# Reading a nanobody interface with a Vibrio glyoxalase

The target is a glyoxalase from Vibrio.

Target sequence, possibly one domain of the protein: MISKDAVLRVTRRTDNLETIADMYKKALGFESLAEFKDEDGFDGVVLGHPHHNYHLEFTNRHGASEPKKEADEGFLVFFLPCSQEWEWACRSMIDAGFSYVTARNPVWRKLGKTFEDADGNRVVIQNRDWAM

Starting nanobody, numbered sequentially along the chain: QVQLVESGGGSVQAGGSLRLSCAASGVEDDDLNMGWFRQAPGKQREFVAAINEDTGNIYYADSVKGRFTITRDNAKNTMYLQMDSLKPEDTAVYYCNATEEEDDDDFEFYWGQGTQVTVSS

The predicted pose of the binder on its target:
């Protein structure tokens, strides 16, 4: 059983470490919580808020090239029931360099917008409570 | 056109209180969502609190829950932010905000001039 106090880390590889990290910091207001360079052939950064139970980690593997990601793989969903917070978050995504895209699953089109980062990873921001 | 005027900023020691006010004018539609954002030096503008006009639901950023209280006086078209138990990390320029949905998927953001809040240790 995973404790409710466990910290979730979502990790992704990228060939565009500096660009991707900057995009997520600007768009989501995340901080750099840790950085590492040349640790067992990886550079990386952990993004998030110090008191949240989740982090995003991006890593770059030296001498490797990451394959292009499929549109439906490994996206994130944030639920922001406050409309002003949601509207500002959507604006911040575009200002940080994300692109609007149309979600393939209709459930994400209602009350939400879908964004794509420089690697093709998708982030959905829903203007509703997660419990519906 | 919508205009927002903030007041109530100032300096206070940690543990103190301040009350911000935002007077709105030029509001022809009662459905504008209103709230407070803040921007600390070297940081991005961040959400603080809002009242969702159509539902009456009130929302707070996690960092201010239990310390800040947002209220609205509809008769005066004025929104308030009561800030209690202030911490040095609350130091920022506080902005009143109103948001209007444009055609399709665009948004119009109206901002006040901002009011400085400074919390000393």

Every structure and binding effect described here is predicted by computation, and none has been measured.

## Round 1

What happens when the binder takes Asn33 to Lys in CDR1 and Tyr59 to Ile in CDR2? The modelled interface deteriorates sharply, and the starting design remains the template on which substitutions are made.

Originally, Asn33 lies against the target's Gln84 and makes a backbone hydrogen bond with it, while Tyr59 covers the target's Pro81 and Cys82. The variant cannot be placed reliably on the target, and either substitution could be responsible.

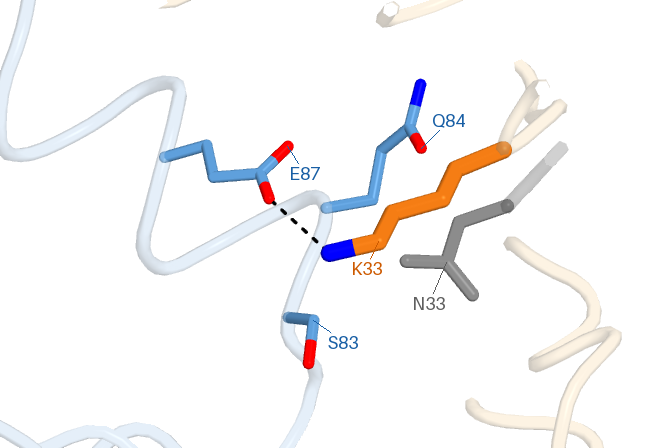
Asn33 to Lys near the target's Ser83, Gln84 and Glu87, with the old side chain gray, the new one orange and target residues blue. Throughout, dashed lines are the polar contacts of just the one model drawn; the text follows the consensus of the predictions, so the two can differ.

## Round 2

How does the binder fare with Glu53 to Lys in CDR2 and Thr99 to Ser in CDR3? Predicted affinity rises, and this pair joins the template.

Position 53 makes no lasting target contact in either form. Thr99 only rests against the target's Glu87, whereas Ser99 hydrogen-bonds to it. The binder's Phe37 also gains contact with the target's Gln84, and its Asp105 a backbone bond with the target's Tyr100. A smaller side chain may aim its hydroxyl more freely, but the charge reversal at 53 could contribute too.

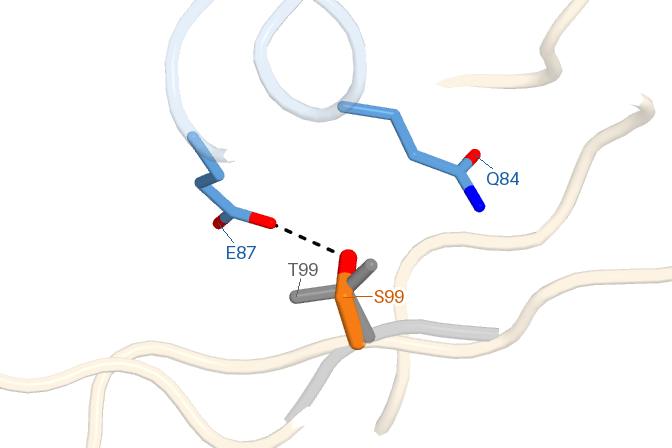
Thr99 to Ser beside the target's Gln84 and Glu87.

## Round 3

What about Asn52 to Ser in CDR2 together with Ser99 to Tyr? The combination is predicted to weaken binding greatly and is set aside.

Ser52 loses the hydrogen bond that Asn52 makes to the target's Ser83. Tyr99 gives up the bond to the target's Glu87 and lies against Ser83 and Gln84 instead. The binder's Asn33 and Gly35 lose contacts in this same patch. The ring may crowd a polar network, though its effect cannot be separated from the change at 52.

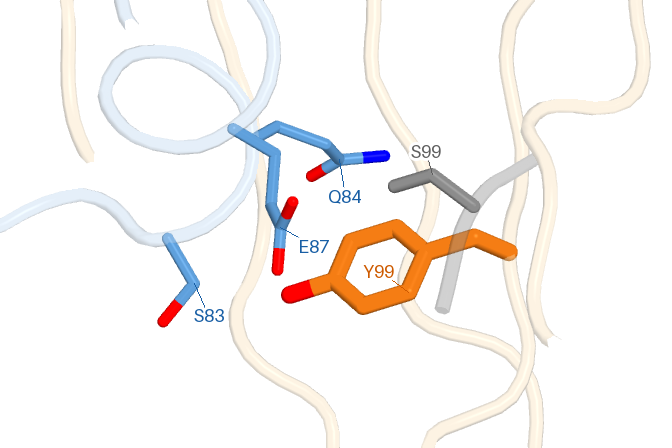
Ser99 to Tyr among the target's Ser83, Gln84 and Glu87.

## Round 4

What does Glu100 to Leu, in CDR3, do alone? Predicted affinity falls, so the template keeps its glutamate.

Glu100 only grazes the target's Glu87, and leucine finds no stable partner. Farther along the loop, the binder's Asp104 and Asp105 lose backbone bonds with the target's Lys113 and Tyr100, respectively. Glu100 may therefore matter through the way the loop sits.

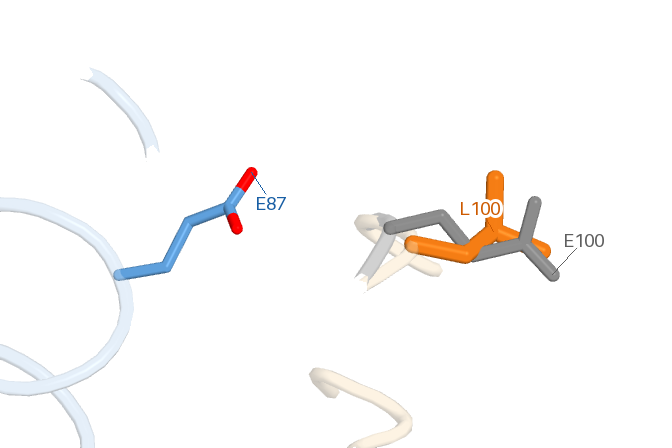
Glu100 to Leu near the target's Glu87.

## Round 5

Is Tyr59 to Glu tolerated by itself? The modelled interface deteriorates markedly, and Tyr59 stays.

Glutamate still touches the target's Cys82 but leaves Pro81. The binder's Gly35 and Asn97 also lose their backbone bonds with the target's Gln84. An aromatic face suits the nonpolar ring of proline, and a flexible, charged side chain is probably a poor replacement for that surface.

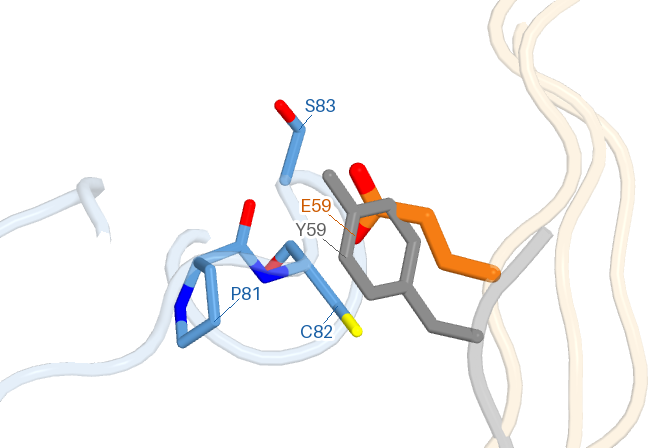
Tyr59 to Glu beside the target's Pro81, Cys82 and Ser83.

## Round 6

What follows from Asn52 to Asp, which keeps the shape and adds a charge? It is predicted to strengthen binding, and the template now carries Asp52 alongside Lys53 and Ser99.

Asn52 hydrogen-bonds to the target's Ser83, while Asp52 engages both its side chain and its backbone. A carboxylate offers two acceptor oxygens, which plausibly suits a hydroxyl and a backbone NH lying close together. The binder's Ser99 gains a bond to the target's Gln84, and its Glu101 settles against the target's Trp86. These gains apparently outweigh Asp105 losing its backbone bond and its salt bridge to the target's Lys113.

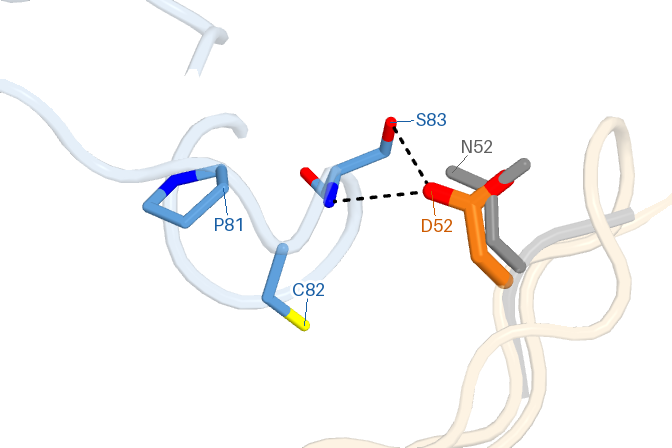
Asn52 to Asp beside the target's Pro81, Cys82 and Ser83.

## Round 7

How does this template respond to Glu100 to Leu with Asp103 to Glu, both in CDR3? The modelled interface deteriorates, and neither is kept.

Position 103 has no consistent target contact before or after, and Leu100 loses the faint touch on the target's Glu87. The binder's Asp105 recovers its salt bridge, but Ser99 lets go of the target's Gln84.

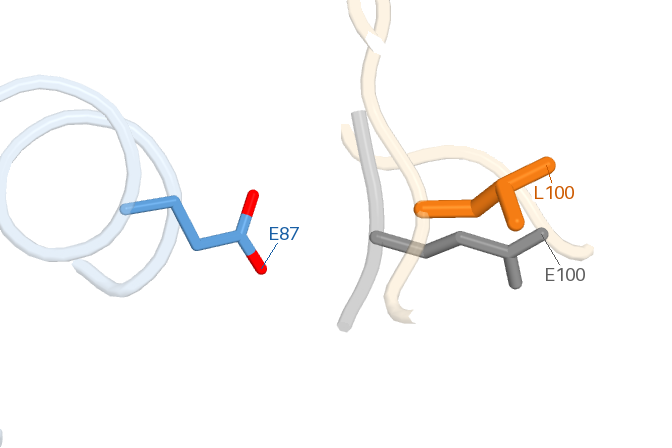
Glu100 to Leu, from the variant with Glu103, near the target's Glu87.

## Round 8

And Glu100 to Leu as the only substitution on the Asp52 template? Predicted affinity falls, leaving the template unchanged.

Leucine brushes the target's Glu87 much as glutamate does, so direct contact explains little. Its neighbours change, however: Ser99 loses the target's Gln84, and Glu101 loses the target's Trp86. This again suggests an indirect role in positioning CDR3.

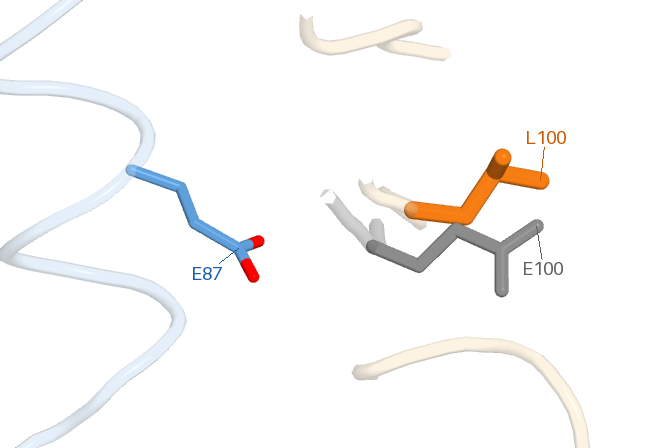
Glu100 to Leu as a single substitution, near the target's Glu87.

## Round 9

What if Ile58 to Leu in CDR2 accompanies Glu100 to Leu? This pair is predicted to weaken binding and is dropped.

Neither residue at 58 holds on to the target, and Leu100 no longer grazes its Glu87. Ser99 and Glu101 lose the same contacts as in round 8, despite the return of the Asp105 salt bridge. Leu100 could account for the result, leaving the effect of Leu58 unknown.

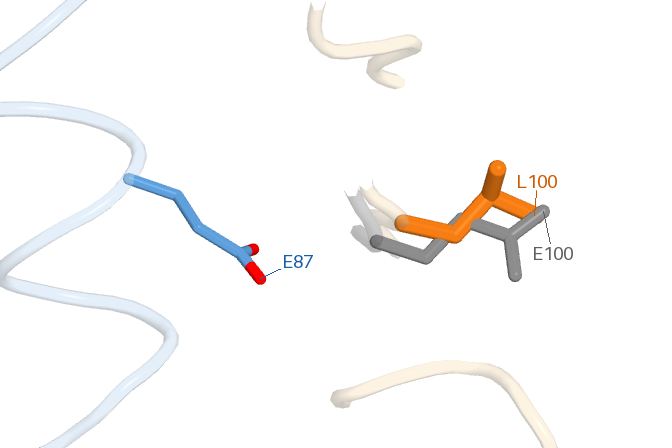
Glu100 to Leu, from the variant with Leu58, near the target's Glu87.

## Round 10

Does Asp29 to Leu in CDR1 make a difference? Predicted affinity is essentially unchanged, and the template stays as it is.

Neither side chain engages the target steadily. The binder's Asp104 gains contact with the target's Tyr100 and a salt bridge to its Lys113, while framework Gln44 loses hold of the target's Lys26. These peripheral shifts may offset each other.

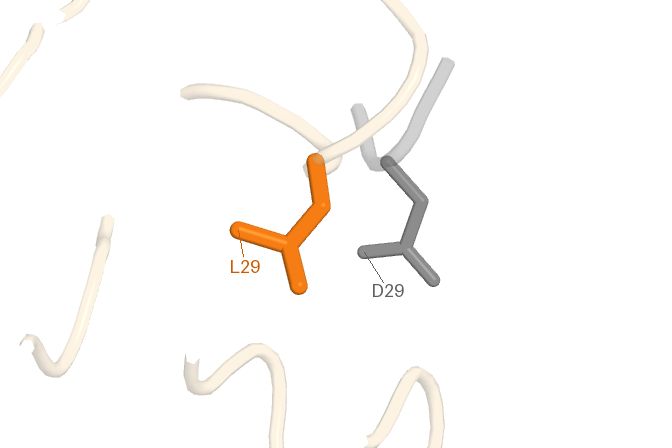
Asp29 to Leu, with no target residue close enough to be drawn.

## Round 11

How much does one hydroxyl matter, as in Phe109 to Tyr in CDR3? Predicted affinity falls steeply, so Phe109 is retained.

Phenylalanine nestles against the target's Glu87, Trp88 and Arg91, but tyrosine keeps only Glu87. The binder's Asn33 loses its bond to Glu87, and Glu101 loses both the target's Trp86 and its Lys113. A hydroxyl needs room and a polar partner, and here it may push the ring out of a snug seat.

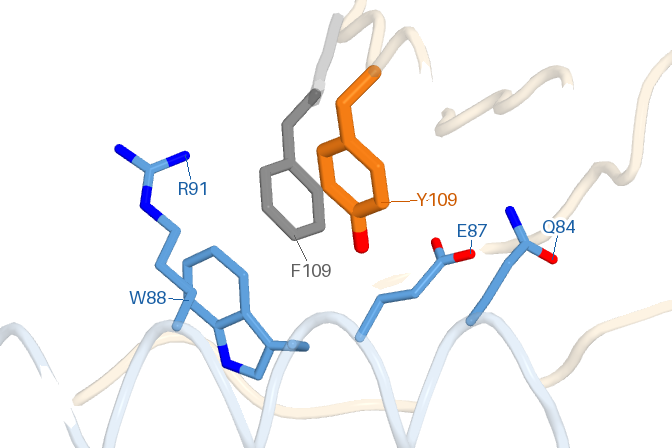
Phe109 to Tyr among the target's Gln84, Glu87, Trp88 and Arg91.

## Round 12

What comes of Ala50 to Gly in CDR2 with Glu100 to Gly? The modelled interface deteriorates, and neither glycine is adopted.

Ala50 sits against the target's Gln84, which Gly50 scarcely reaches. Position 100 still just brushes the target's Glu87. Ser99 and Glu101 again lose contacts, and the binder's Phe107 loses a backbone bond with the target's Arg91. Either the missing methyl group or a looser CDR3 could explain the outcome.

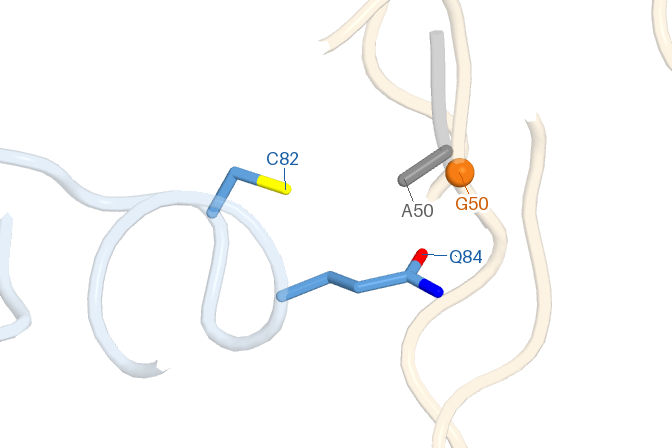
Ala50 to Gly beside the target's Cys82 and Gln84.

## Round 13

Where do Tyr59 to Ser and Phe109 to Ala leave the design? They are predicted to weaken binding severely, and the template keeps both rings.

Ser59 touches the target's Cys82 but misses Pro81, and Ala109 loses the target's Glu87, Trp88 and Arg91 altogether. A new backbone bond between the binder's Met34 and the target's Gln84 does not compensate. The cost cannot be divided, but rounds 5 and 11 suggest that both positions matter.

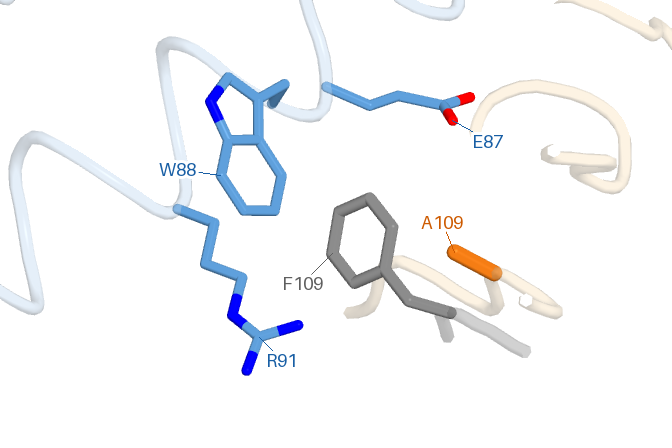
Phe109 to Ala near the target's Glu87, Trp88 and Arg91.

## Round 14

What does Leu32 to Tyr bring to CDR1? Predicted affinity holds about level, and the substitution is not carried forward.

Neither residue forms a lasting target contact. Elsewhere, the binder's Asp104 trades its backbone bond with the target's Lys113 for a salt bridge, Phe107 gains packing on the target's Arg91, and Asn97 loses its backbone bond with the target's Gln84. The rearrangements seem to balance.

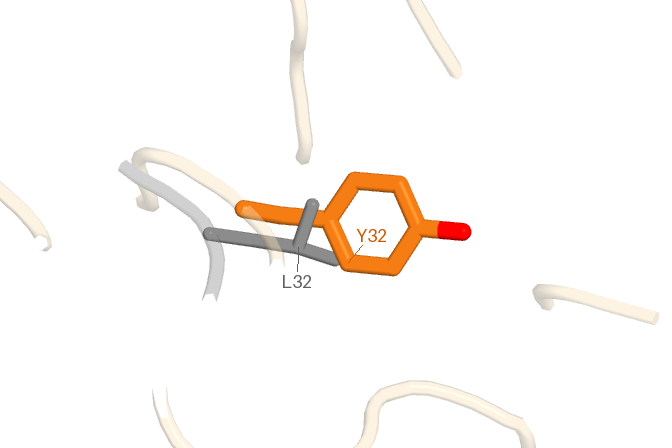
Leu32 to Tyr, with no target residue near enough to be shown.

## Round 15

How do Asp52 to Ser and Glu100 to Tyr work together? Predicted affinity falls, and the template stands.

Ser52 loses both bonds to the target's Ser83, perhaps because it is too short. Tyr100, like glutamate, makes only glancing contact with the target's Glu87, while Ser99 and Glu101 lose their holds on the target's Gln84 and Trp86. New contacts, including a salt bridge from the binder's Lys43 to the target's Glu31, do not make up the difference. Either substitution may contribute.

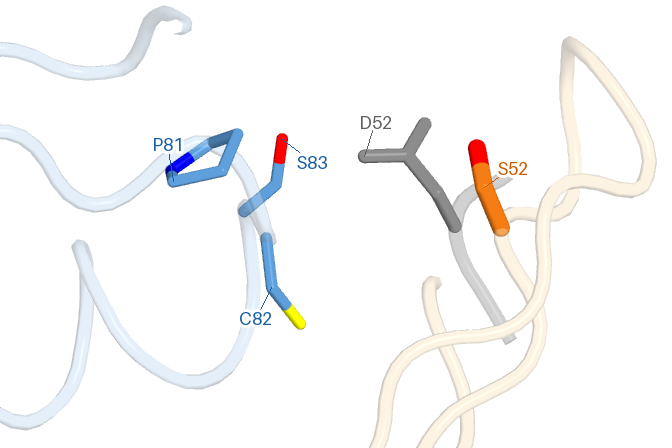
Asp52 to Ser beside the target's Pro81, Cys82 and Ser83.

## Round 16

What is the effect of Ala50 to Lys? The modelled interface deteriorates drastically, and alanine stays.

Ala50 fits against the target's Gln84, whereas the lysine variant has no dependable bound arrangement. With no new contacts to inspect, we can only infer that a long, charged side chain is hard to accommodate here.

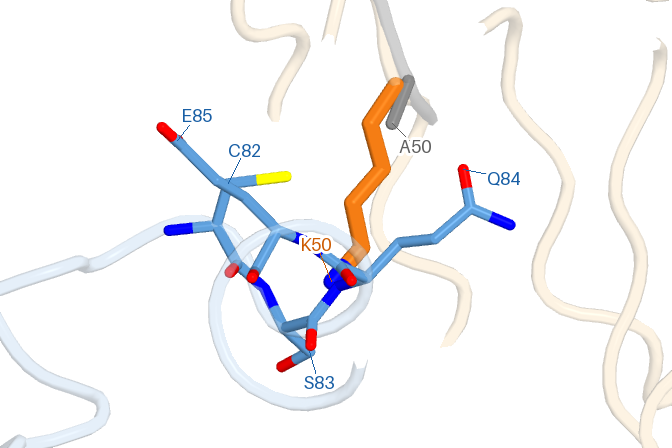
Ala50 to Lys, laid onto the template's pose, near the target's Cys82, Ser83, Gln84 and Glu85.

## What this target wants

The best design is the round 6 template, carrying Asn52 to Asp, Glu53 to Lys and Thr99 to Ser. It is predicted to bind far better than the starting design, though its modelled interface is only moderately certain.

Final sequence: QVQLVESGGGSVQAGGSLRLSCAASGVEDDDLNMGWFRQAPGKQREFVAAIDKDTGNIYYADSVKGRFTITRDNAKNTMYLQMDSLKPEDTAVYYCNASEEEDDDDFEFYWGQGTQVTVSS

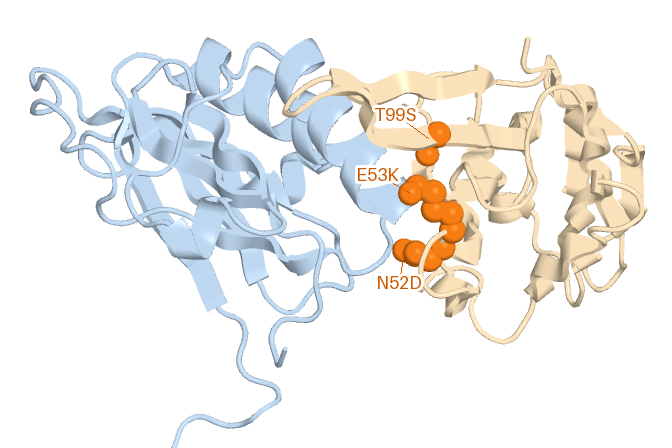
The final complex, with the target pale blue, the binder pale orange and side chains that differ from the start as orange spheres.

The predictions favor a compact polar network around the target's Ser83, Gln84 and Glu87. The binder supplies Asp52 for Ser83, and Asn33, Gly35, Asn97 and Ser99 for Gln84, with Asn33 and Ser99 also bonding to Glu87. A small side chain, alanine, suits position 50.

Around this network they favor aromatic packing: Tyr59 on the target's Pro81 and Cys82, and Phe109 on its Trp88 and Arg91. The binder's Phe37, Phe47, Phe107 and Trp111 add further surface, though their importance is untested.

The predictions argue against lysine at 50, glutamate at 59 and tyrosine at 109, and less directly against serine at 52 and bulk at 99. The substitutions tried at 29 and 32 offer no gain. Glu100 is best kept despite its marginal contact, since every variant replacing it is predicted to bind more weakly.